# Sequence changes in a nanobody designed against a Paenibacillus DUF4303 protein

The target was a DUF4303 domain-containing protein from Paenibacillus.

Target sequence: MKPTQEIEALTAEIADVARTSFRTLFENGERYYYCTLFTTGEGHAPSISAWSWEALEREAARQGEESGTPGSTIAELIKWSYADSPYCCFRDENFDDVKQLFMEVLPLRNLKLTNGIVNLIRG

Starting nanobody, numbered sequentially along the chain: QVQLVESGGGLVQAGGSLRLSCAASGSTSSIISIGWYRQAPGKQRELVAVIRSFESPQYADSVEGRSTISSDNAKNTVYLQLSSLKPEDTAVYYCNANVLINGSWNNKKFYWGQGTQVTVSS

Here is the predicted structure of the unmutated complex.
């Protein structure tokens, strides 16, 4: 298979899995204001994250209570963070076949994500 | 399952600088963010800065432009560099970790260090 055809097939599979995963998540009836497809870079298969206003309120209240910081302040700080969402990596098992294809198709060696305190922000 | 130890606090003159360290141990692979909070006497605890996996660092407005949060992943240590210190920065500074429980993004818990005192004299 030519690389272009492999990338197109991979793209279509990612789109199908993401769409299915979001549709399942949206069945809970919450009002969503943020959805994303993200990767850690360097050949890692993607995952999804999302925020609803209801999830934001709950998580902000939880972090606020645990930190002693007002929940309204916390909400503004986490509002756009895909990683703080309780819905981060929702149904990640749906991406299992994609993960295998991703590792087989991409020529780049994946850099191992360190599991400690990790900031992968590259200048 | 995560232990955090702060260091680097102390007395410093206004206009000076200080670097706080937060060393993490235990189940560090489950840490998704390390944050610095502070609490002055009689005030609510407030977020100062946070470093998150795969996201840019974020800062409270009160320290924006005067602080840098960074990590040394080989040492499982996060640093908070504070500069141009003011008397209102006087507080106990706490490090915290937001940690996945059993790998579940819907089940996170904060773990806290014991705090380190920063006192800024005029």
């Amino acid at each position: 298979m030519k690389p272009t055809q492999e990338i197109e097939a991979l793209t279509a599979e990612i789109a199908d899995v993401a769409r299915t995963s979001f549709r399942t998540l949206f069945e809970n009836g919450e009002r969503y204001y943020y959805c994303t497809l993200f990767t850690t870079g360097e050949g890692h298969a993607p995952s999804i994250s999302a925020w609803s206003w209801e999830a934001l309120e709950r998580e902000a209240a939880r972090q606020g209570e645990e930190s002693g910081t007002p929940g309204s302040t916390i909400a503004e700080l986490i509002k756009w963070s895909y990683a703080d969402s309780p819905y981060c990596c929702f149904r990640d098992e749906n991406f299992d076949d994609v993960k295998q294809l991703f590792m087989e198709v991409l020529p780049l060696r994946n850099l191992k994500l360190t599991n400690g305190i990790v900031n992968l922000i590259r200048g | 399952q995560v232990q955090l130890v702060e260091s680097g606090g102390g007395l410093v003159q206004a206009g000076g600088s200080l670097r706080l360290s937060c060393a993490a141990s235990g189940s560090t692979s489950s840490i998704i963010s390390i944050g610095w909070y502070r609490q002055a006497p009689g005030k609510q605890r407030e977020l100062v800065a946070v470093i998150r996996s795969f996201e840019s660092p974020q800062y409270a407005d009160s320290v924006e432009g005067r602080s840098t949060i960074s990590s040394d992943n080989a040492k499982n240590t996060v640093y908070l560099q504070l500069s141009s210190l003011k008397p209102e920065d006087t507080a106990v500074y706490y490090c915290n970790a937001n940690v996945l429980i059993n790998g579940s993004w819907n089940n996170k818990k904060f773990y806290w260090g014991q705090g380190t005192q920063v006192t800024v004299s005029s």

All structures and binding outcomes below were predicted computationally, and none was measured experimentally.

Design 1. Changing nanobody arginine 52 to glutamate and phenylalanine 54 to valine, both in CDR2, was predicted to destabilize the complex severely. In the starting nanobody, the first parent sequence, Arg52 formed a salt bridge with target Asp84 and hydrogen-bonded to the Leu77 backbone, while Phe54 rested against target Thr40. The variant could not be placed reliably. Glutamate would probably repel Asp84, although the smaller valine may also have contributed.

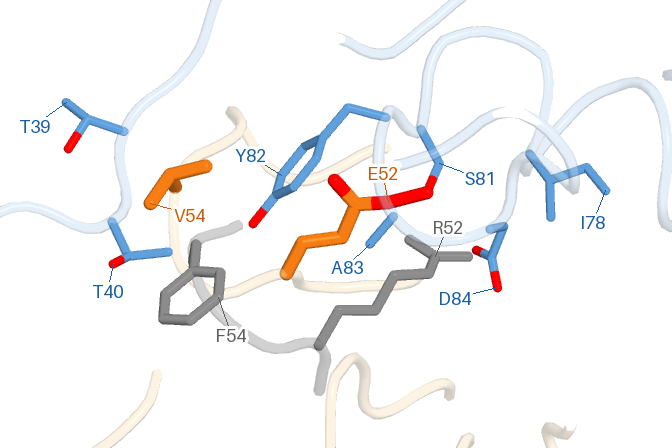
Arginine 52 to glutamate and phenylalanine 54 to valine near target Thr40 and Asp84, with old side chains gray, new ones orange and target residues blue. Throughout, dashed lines are the polar contacts of just the one model drawn; the text goes by what most predictions agree on, which may be fewer bonds.

Design 2. For tryptophan 105 to tyrosine and phenylalanine 110 to methionine, both in CDR3, the predicted effect was positive. Tyr105 kept tryptophan's contacts with target Ala83, Cys88 and Cys89 and added Pro86. Met110 still lay along target Gln63 and Glu66 and also reached Ser67. The binder shifted, and its Lys108 traded a hydrogen bond to the target Ser85 backbone for a salt bridge with Glu59. Either change could have improved the fit, and this design became the parent sequence.

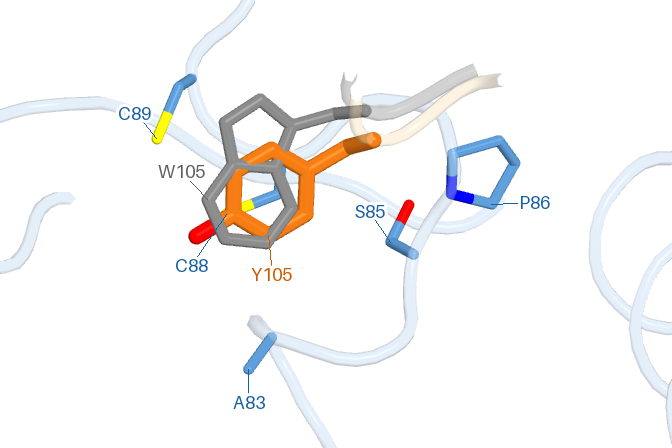
Tryptophan 105 to tyrosine beside target Ala83, Pro86, Cys88 and Cys89.

Design 3. In CDR1, isoleucine 31 to tyrosine with serine 33 to tryptophan had a negative predicted effect. Neither residue at position 31 held a steady contact. Ser33 had only grazed target Asp84, whereas Trp33 hydrogen-bonded to it and leaned on Leu77. However, the binder moved, and despite gains elsewhere its Tyr37, Leu47 and Arg52 lost their packing with target Ser67, Leu77 and Ser81, respectively. The bulky ring may have displaced established contacts. The parent sequence was kept.

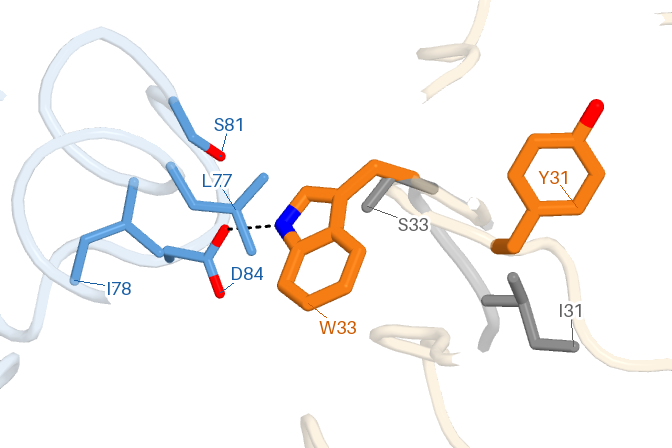
Serine 33 to tryptophan and isoleucine 31 to tyrosine, with target Leu77 and Asp84 and the old binder superimposed on the new pose.

Design 4. Serine 53 to tyrosine in CDR2 and methionine 110 to leucine in CDR3 were predicted to destabilize the complex greatly. Ser53 had lain at the margin of target Tyr82 and Val118, and Met110 along the helix bearing Gln63, Glu66 and Ser67. No dependable binding mode emerged. Tyrosine may have been too large for its site, or branched leucine may have fitted the helix poorly.

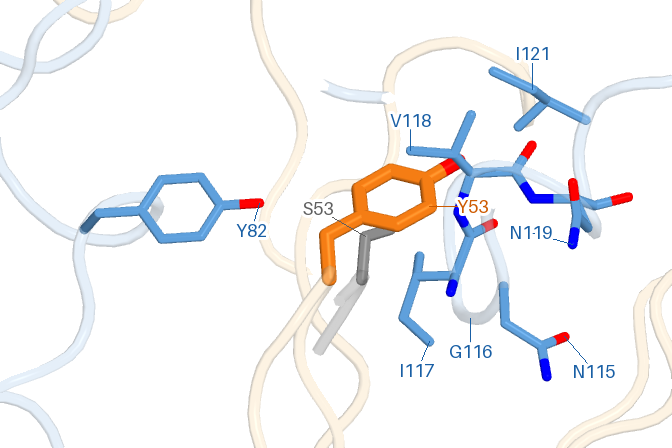
Serine 53 to tyrosine near target Tyr82 and Val118, with the variant superimposed on the earlier pose.

Design 5. With asparagine 106 to tyrosine and methionine 110 to arginine in CDR3, the predicted effect was strongly negative. Asn106 had only brushed target Pro86, and the variant's position was uncertain. Arginine might have been expected to suit target Glu66, but burying its charge where methionine had packed could be costly. The tyrosine could equally have been responsible.

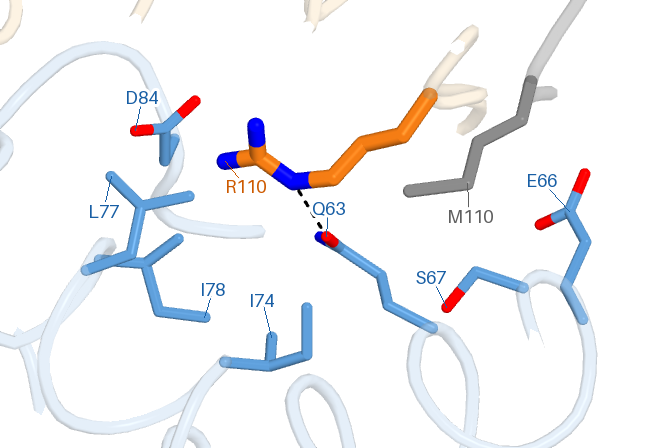
Methionine 110 to arginine near target Gln63, Glu66 and Ser67.

Design 6. Changing serine 33 to leucine in CDR1 and glutamate 55 to tyrosine in CDR2 was predicted to be highly destabilizing. Glu55 had hydrogen-bonded to target Ser81 and the backbone of Tyr82 and Ala83, a network that tyrosine was unlikely to reproduce. Leucine also put a nonpolar group where serine had approached target Asp84. The model found no convincing arrangement for the pair.

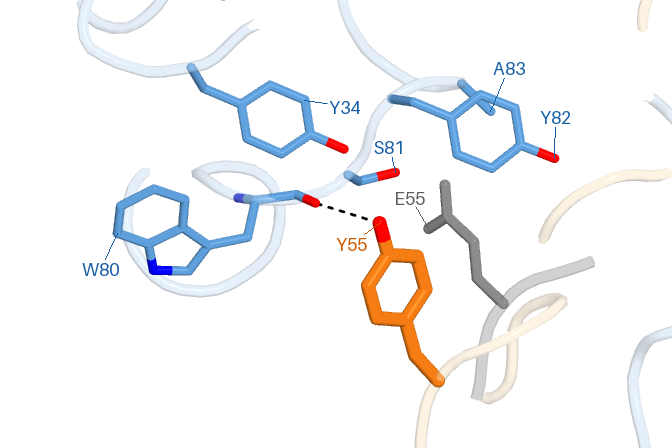
Glutamate 55 to tyrosine beside target Ser81, Tyr82 and Ala83.

Design 7. The predicted effect of asparagine 106 to tyrosine with lysine 109 to tyrosine, both in CDR3, was sharply negative. The original residues had made only glancing contact, Asn106 with target Pro86 and Lys109 with Arg62 and Glu66, so lost contacts hardly explained why the binder no longer settled in place. Tyr106, shared with design 5, was a suspect but was never tested alone.

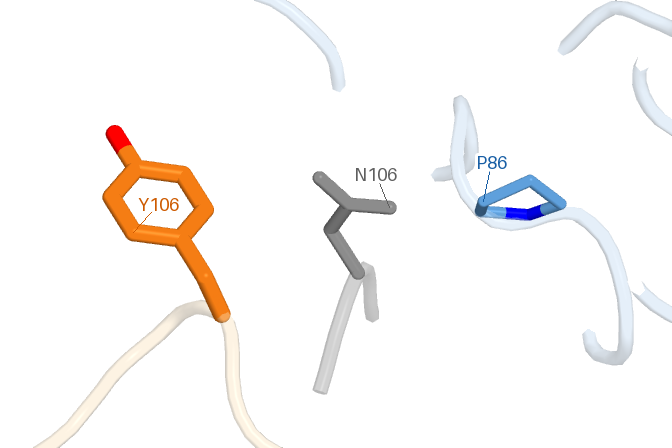
Asparagine 106 to tyrosine near target Pro86, with the variant superimposed on the earlier pose.

Design 8. Serine 33 to asparagine in CDR1 and phenylalanine 54 to isoleucine in CDR2 left predicted stability essentially unchanged. Asn33 gained a hydrogen bond to target Asp84, and Ile54 kept the contact with Thr40 while adding Tyr82. Binder Glu55 came close to the like-charged Asp84, which may have offset those gains. An aromatic ring appeared dispensable at position 54, but the parent sequence was retained.

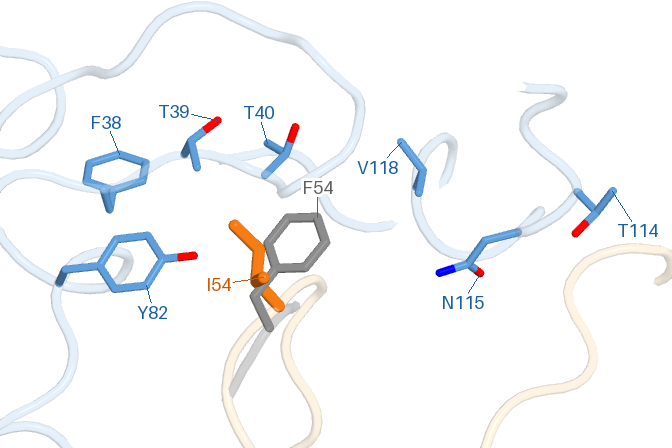
Phenylalanine 54 to isoleucine near target Phe38, Thr40 and Tyr82.

Design 9. Isoleucine 32 to methionine in CDR1, together with arginine 52 to threonine in CDR2, was predicted to destabilize the complex substantially. Ile32 had only skimmed target Ala83 and Asp84, whereas Arg52 had supplied the salt bridge to Asp84, which short, neutral threonine could not replace. As in design 1, the model lost a reliable placement, suggesting that the arginine served as an anchor.

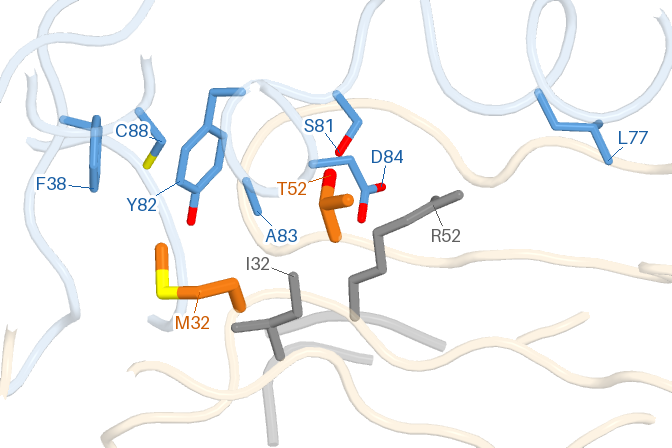
Arginine 52 to threonine and isoleucine 32 to methionine near target Ser81, Ala83 and Asp84.

Design 10. For serine 30 to asparagine in CDR1 and serine 53 to threonine in CDR2, the predicted effect was neutral. Position 30 had no lasting contact before or after. Thr53 lightly touched target Tyr82 and Val118, as serine had, along with Ala83 and Arg122. An extra methyl group was apparently too little to create firm packing, and neither change was adopted.

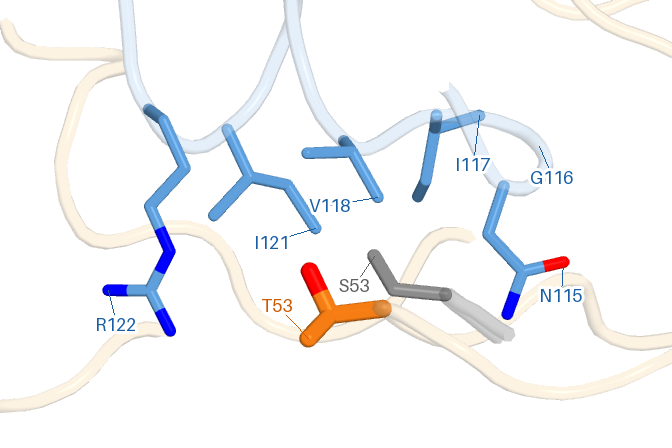
Serine 53 to threonine near target Val118 and Arg122.

Design 11. Serine 29 to tyrosine in CDR1 and methionine 110 to histidine in CDR3 had a large negative predicted effect. Ser29 had held no persistent contact, and the variant had no well-defined position on the target. Polar histidine may have been a poor substitute for methionine against target Gln63, Glu66 and Ser67, though tyrosine could also have disturbed CDR1.

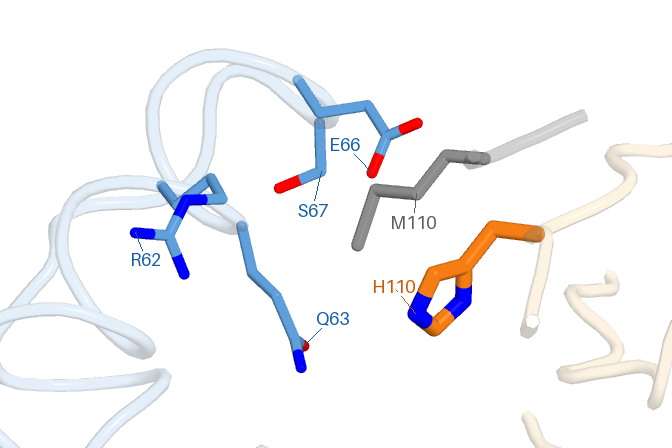
Methionine 110 to histidine beside target Gln63, Glu66 and Ser67.

Design 12. Severe destabilization was predicted for isoleucine 32 to phenylalanine in CDR1 with phenylalanine 54 to methionine in CDR2. No trustworthy complex was obtained. Since Phe54's contact with target Thr40 had survived a nonaromatic replacement in design 8, crowding by Phe32 near target Ala83 and Asp84 was a plausible cause, although an effect of methionine could not be excluded.

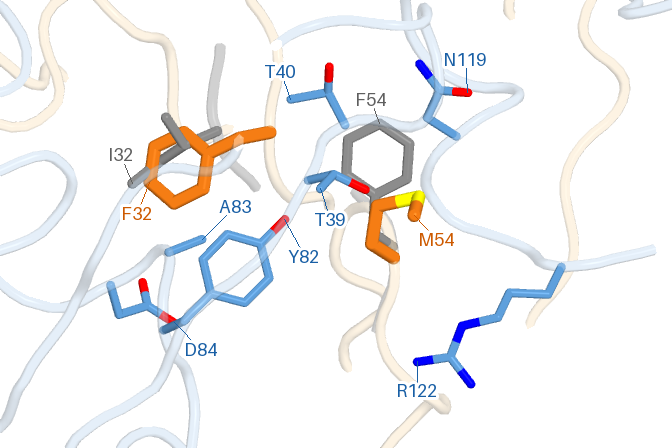
Phenylalanine 54 to methionine and isoleucine 32 to phenylalanine near target Thr40, Ala83 and Asp84.

Design 13. Asparagine 98 to aspartate and asparagine 106 to leucine, both in CDR3, were predicted to stabilize the complex. Asp98 turned a hydrogen bond with target Arg62 into a salt bridge, despite the nearby negative charges of Glu59 and Asp84. Leu106 replaced a faint contact with nonpolar packing against target Pro86 and Tyr87. Binder Lys108 also settled against Arg62. These gains apparently outweighed the loss of binder Arg52's hydrogen bond to Leu77 and Met110's contact with Ser67. Both changes entered the parent sequence.

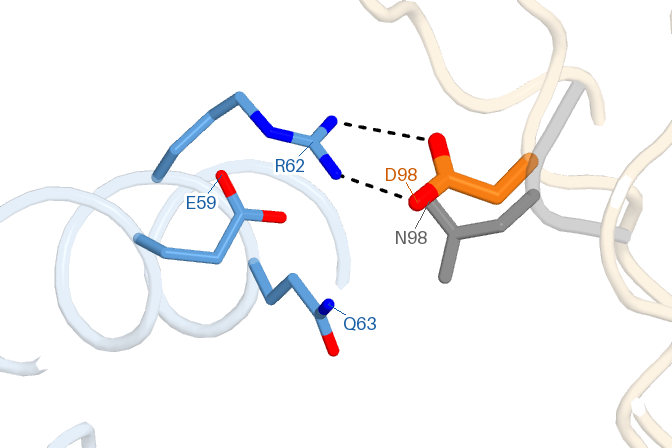
Asparagine 98 to aspartate near target Glu59, Arg62 and Gln63.

Design 14. The predicted effect was negative when glutamine 58 to lysine in CDR2 accompanied aspartate 98 to asparagine in CDR3. Gln58 had rested on target Leu77 and hydrogen-bonded to its backbone, but lysine scarcely reached it. Asn98 reduced the salt bridge with target Arg62 to a hydrogen bond. Either loss could explain the result, as could rearrangements elsewhere, including a lost backbone hydrogen bond from binder Arg45 to target Thr69. The parent sequence stood.

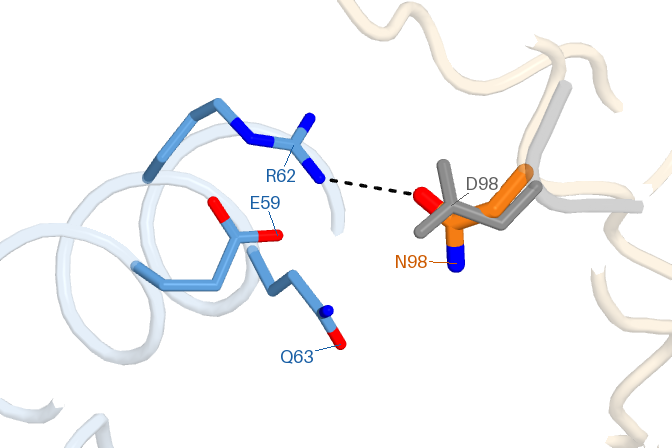
Aspartate 98 to asparagine near target Glu59, Arg62 and Gln63.

Design 15. Serine 29 to alanine in CDR1 and tyrosine 105 to glycine in CDR3 were predicted to destabilize the complex profoundly. Ser29 had only fleeting contact with target Ile121 and Gly123, while Tyr105 covered Pro86, Cys88 and Cys89. The variant could not be positioned with confidence, most likely because glycine removed that packing and made the loop more flexible.

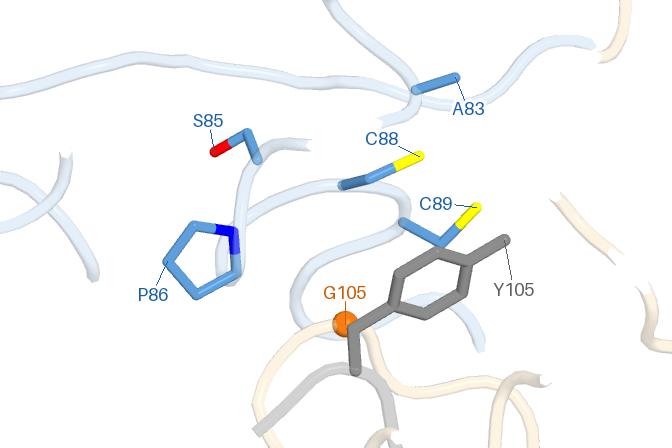
Tyrosine 105 to glycine beside target Pro86, Cys88 and Cys89.

Design 16. Threonine 28 to isoleucine in CDR1 and serine 53 to methionine in CDR2 had a positive predicted effect. Position 28 remained peripheral, brushing target Ile117 instead of Ile121. Ser53 had merely approached target Ala83, Val118 and Leu120, whereas Met53 packed against Leu120. A long, flexible, nonpolar side chain plausibly suited this hydrophobic helix, though its contribution was not isolated. This design became the parent sequence.

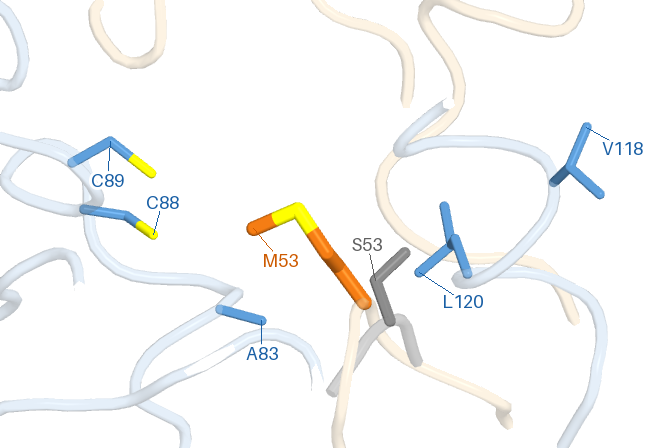
Serine 53 to methionine near target Ala83, Val118 and Leu120.

Design 17. Reverting methionine 53 to serine in CDR2 and methionine 110 to phenylalanine in CDR3 was predicted to destabilize the complex. Ser53 gave up firm packing with target Leu120 for loose contacts around it. Phe110 preserved methionine's contacts with target Gln63 and Glu66 and added Ser67. The contacts therefore pointed to position 53 as the likelier cause, and both methionines were kept.

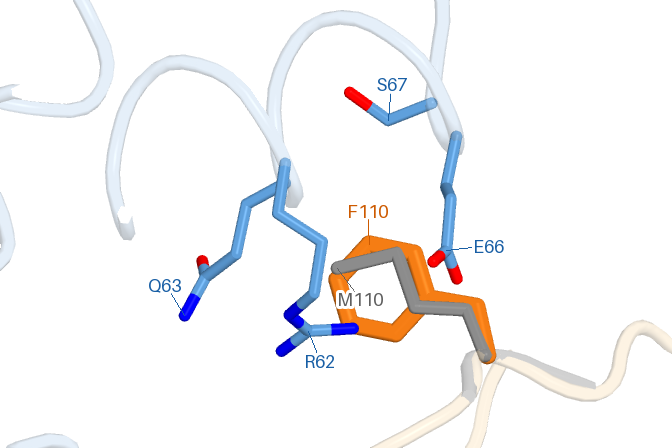
Methionine 110 to phenylalanine beside target Gln63, Glu66 and Ser67.

Design 16 was the best overall, with a confidently modelled interface and a predicted complex far more favorable than the starting one. It carried Ile28, Met53, Asp98, Tyr105, Leu106 and Met110.

Final nanobody: QVQLVESGGGLVQAGGSLRLSCAASGSISSIISIGWYRQAPGKQRELVAVIRMFESPQYADSVEGRSTISSDNAKNTVYLQLSSLKPEDTAVYYCNADVLINGSYLNKKMYWGQGTQVTVSS

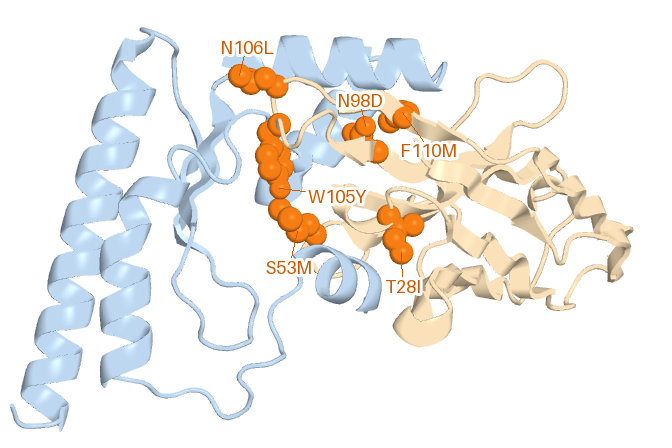
The final complex, with the target pale blue, the binder pale orange and side chains that differ from the start as orange spheres.

The predictions favored a binder that met target Ser81 to Asp84 with matching polar groups: arginine at position 52 for Asp84, and glutamate at 55 for Ser81 and the neighboring backbone. They also favored glutamine at binder position 58 for target Leu77, aspartate at 98 for target Arg62, and lysine at 108 for target Glu59. Framework residues Tyr37, Gln44, Arg45, Leu47 and Trp112 supported the interface along target Ser67 to Leu77.

Around these contacts, the predictions favored well-fitted, largely nonpolar side chains. These were an aromatic ring at binder position 105 over target Pro86, Cys88 and Cys89, leucine at 106 beside Pro86, methionine at 53 against Leu120, phenylalanine or isoleucine at 54 against Thr40, and methionine, or possibly phenylalanine, at 110 along Gln63 and Glu66.

Because every change was tested with a partner, the cautions remained inferences. The predictions disfavored designs that replaced binder Arg52 or Glu55, removed the ring at 105, added bulk at 32, placed tryptophan or leucine at 33, put tyrosine at 53 or 106, or used leucine, arginine or histidine at 110.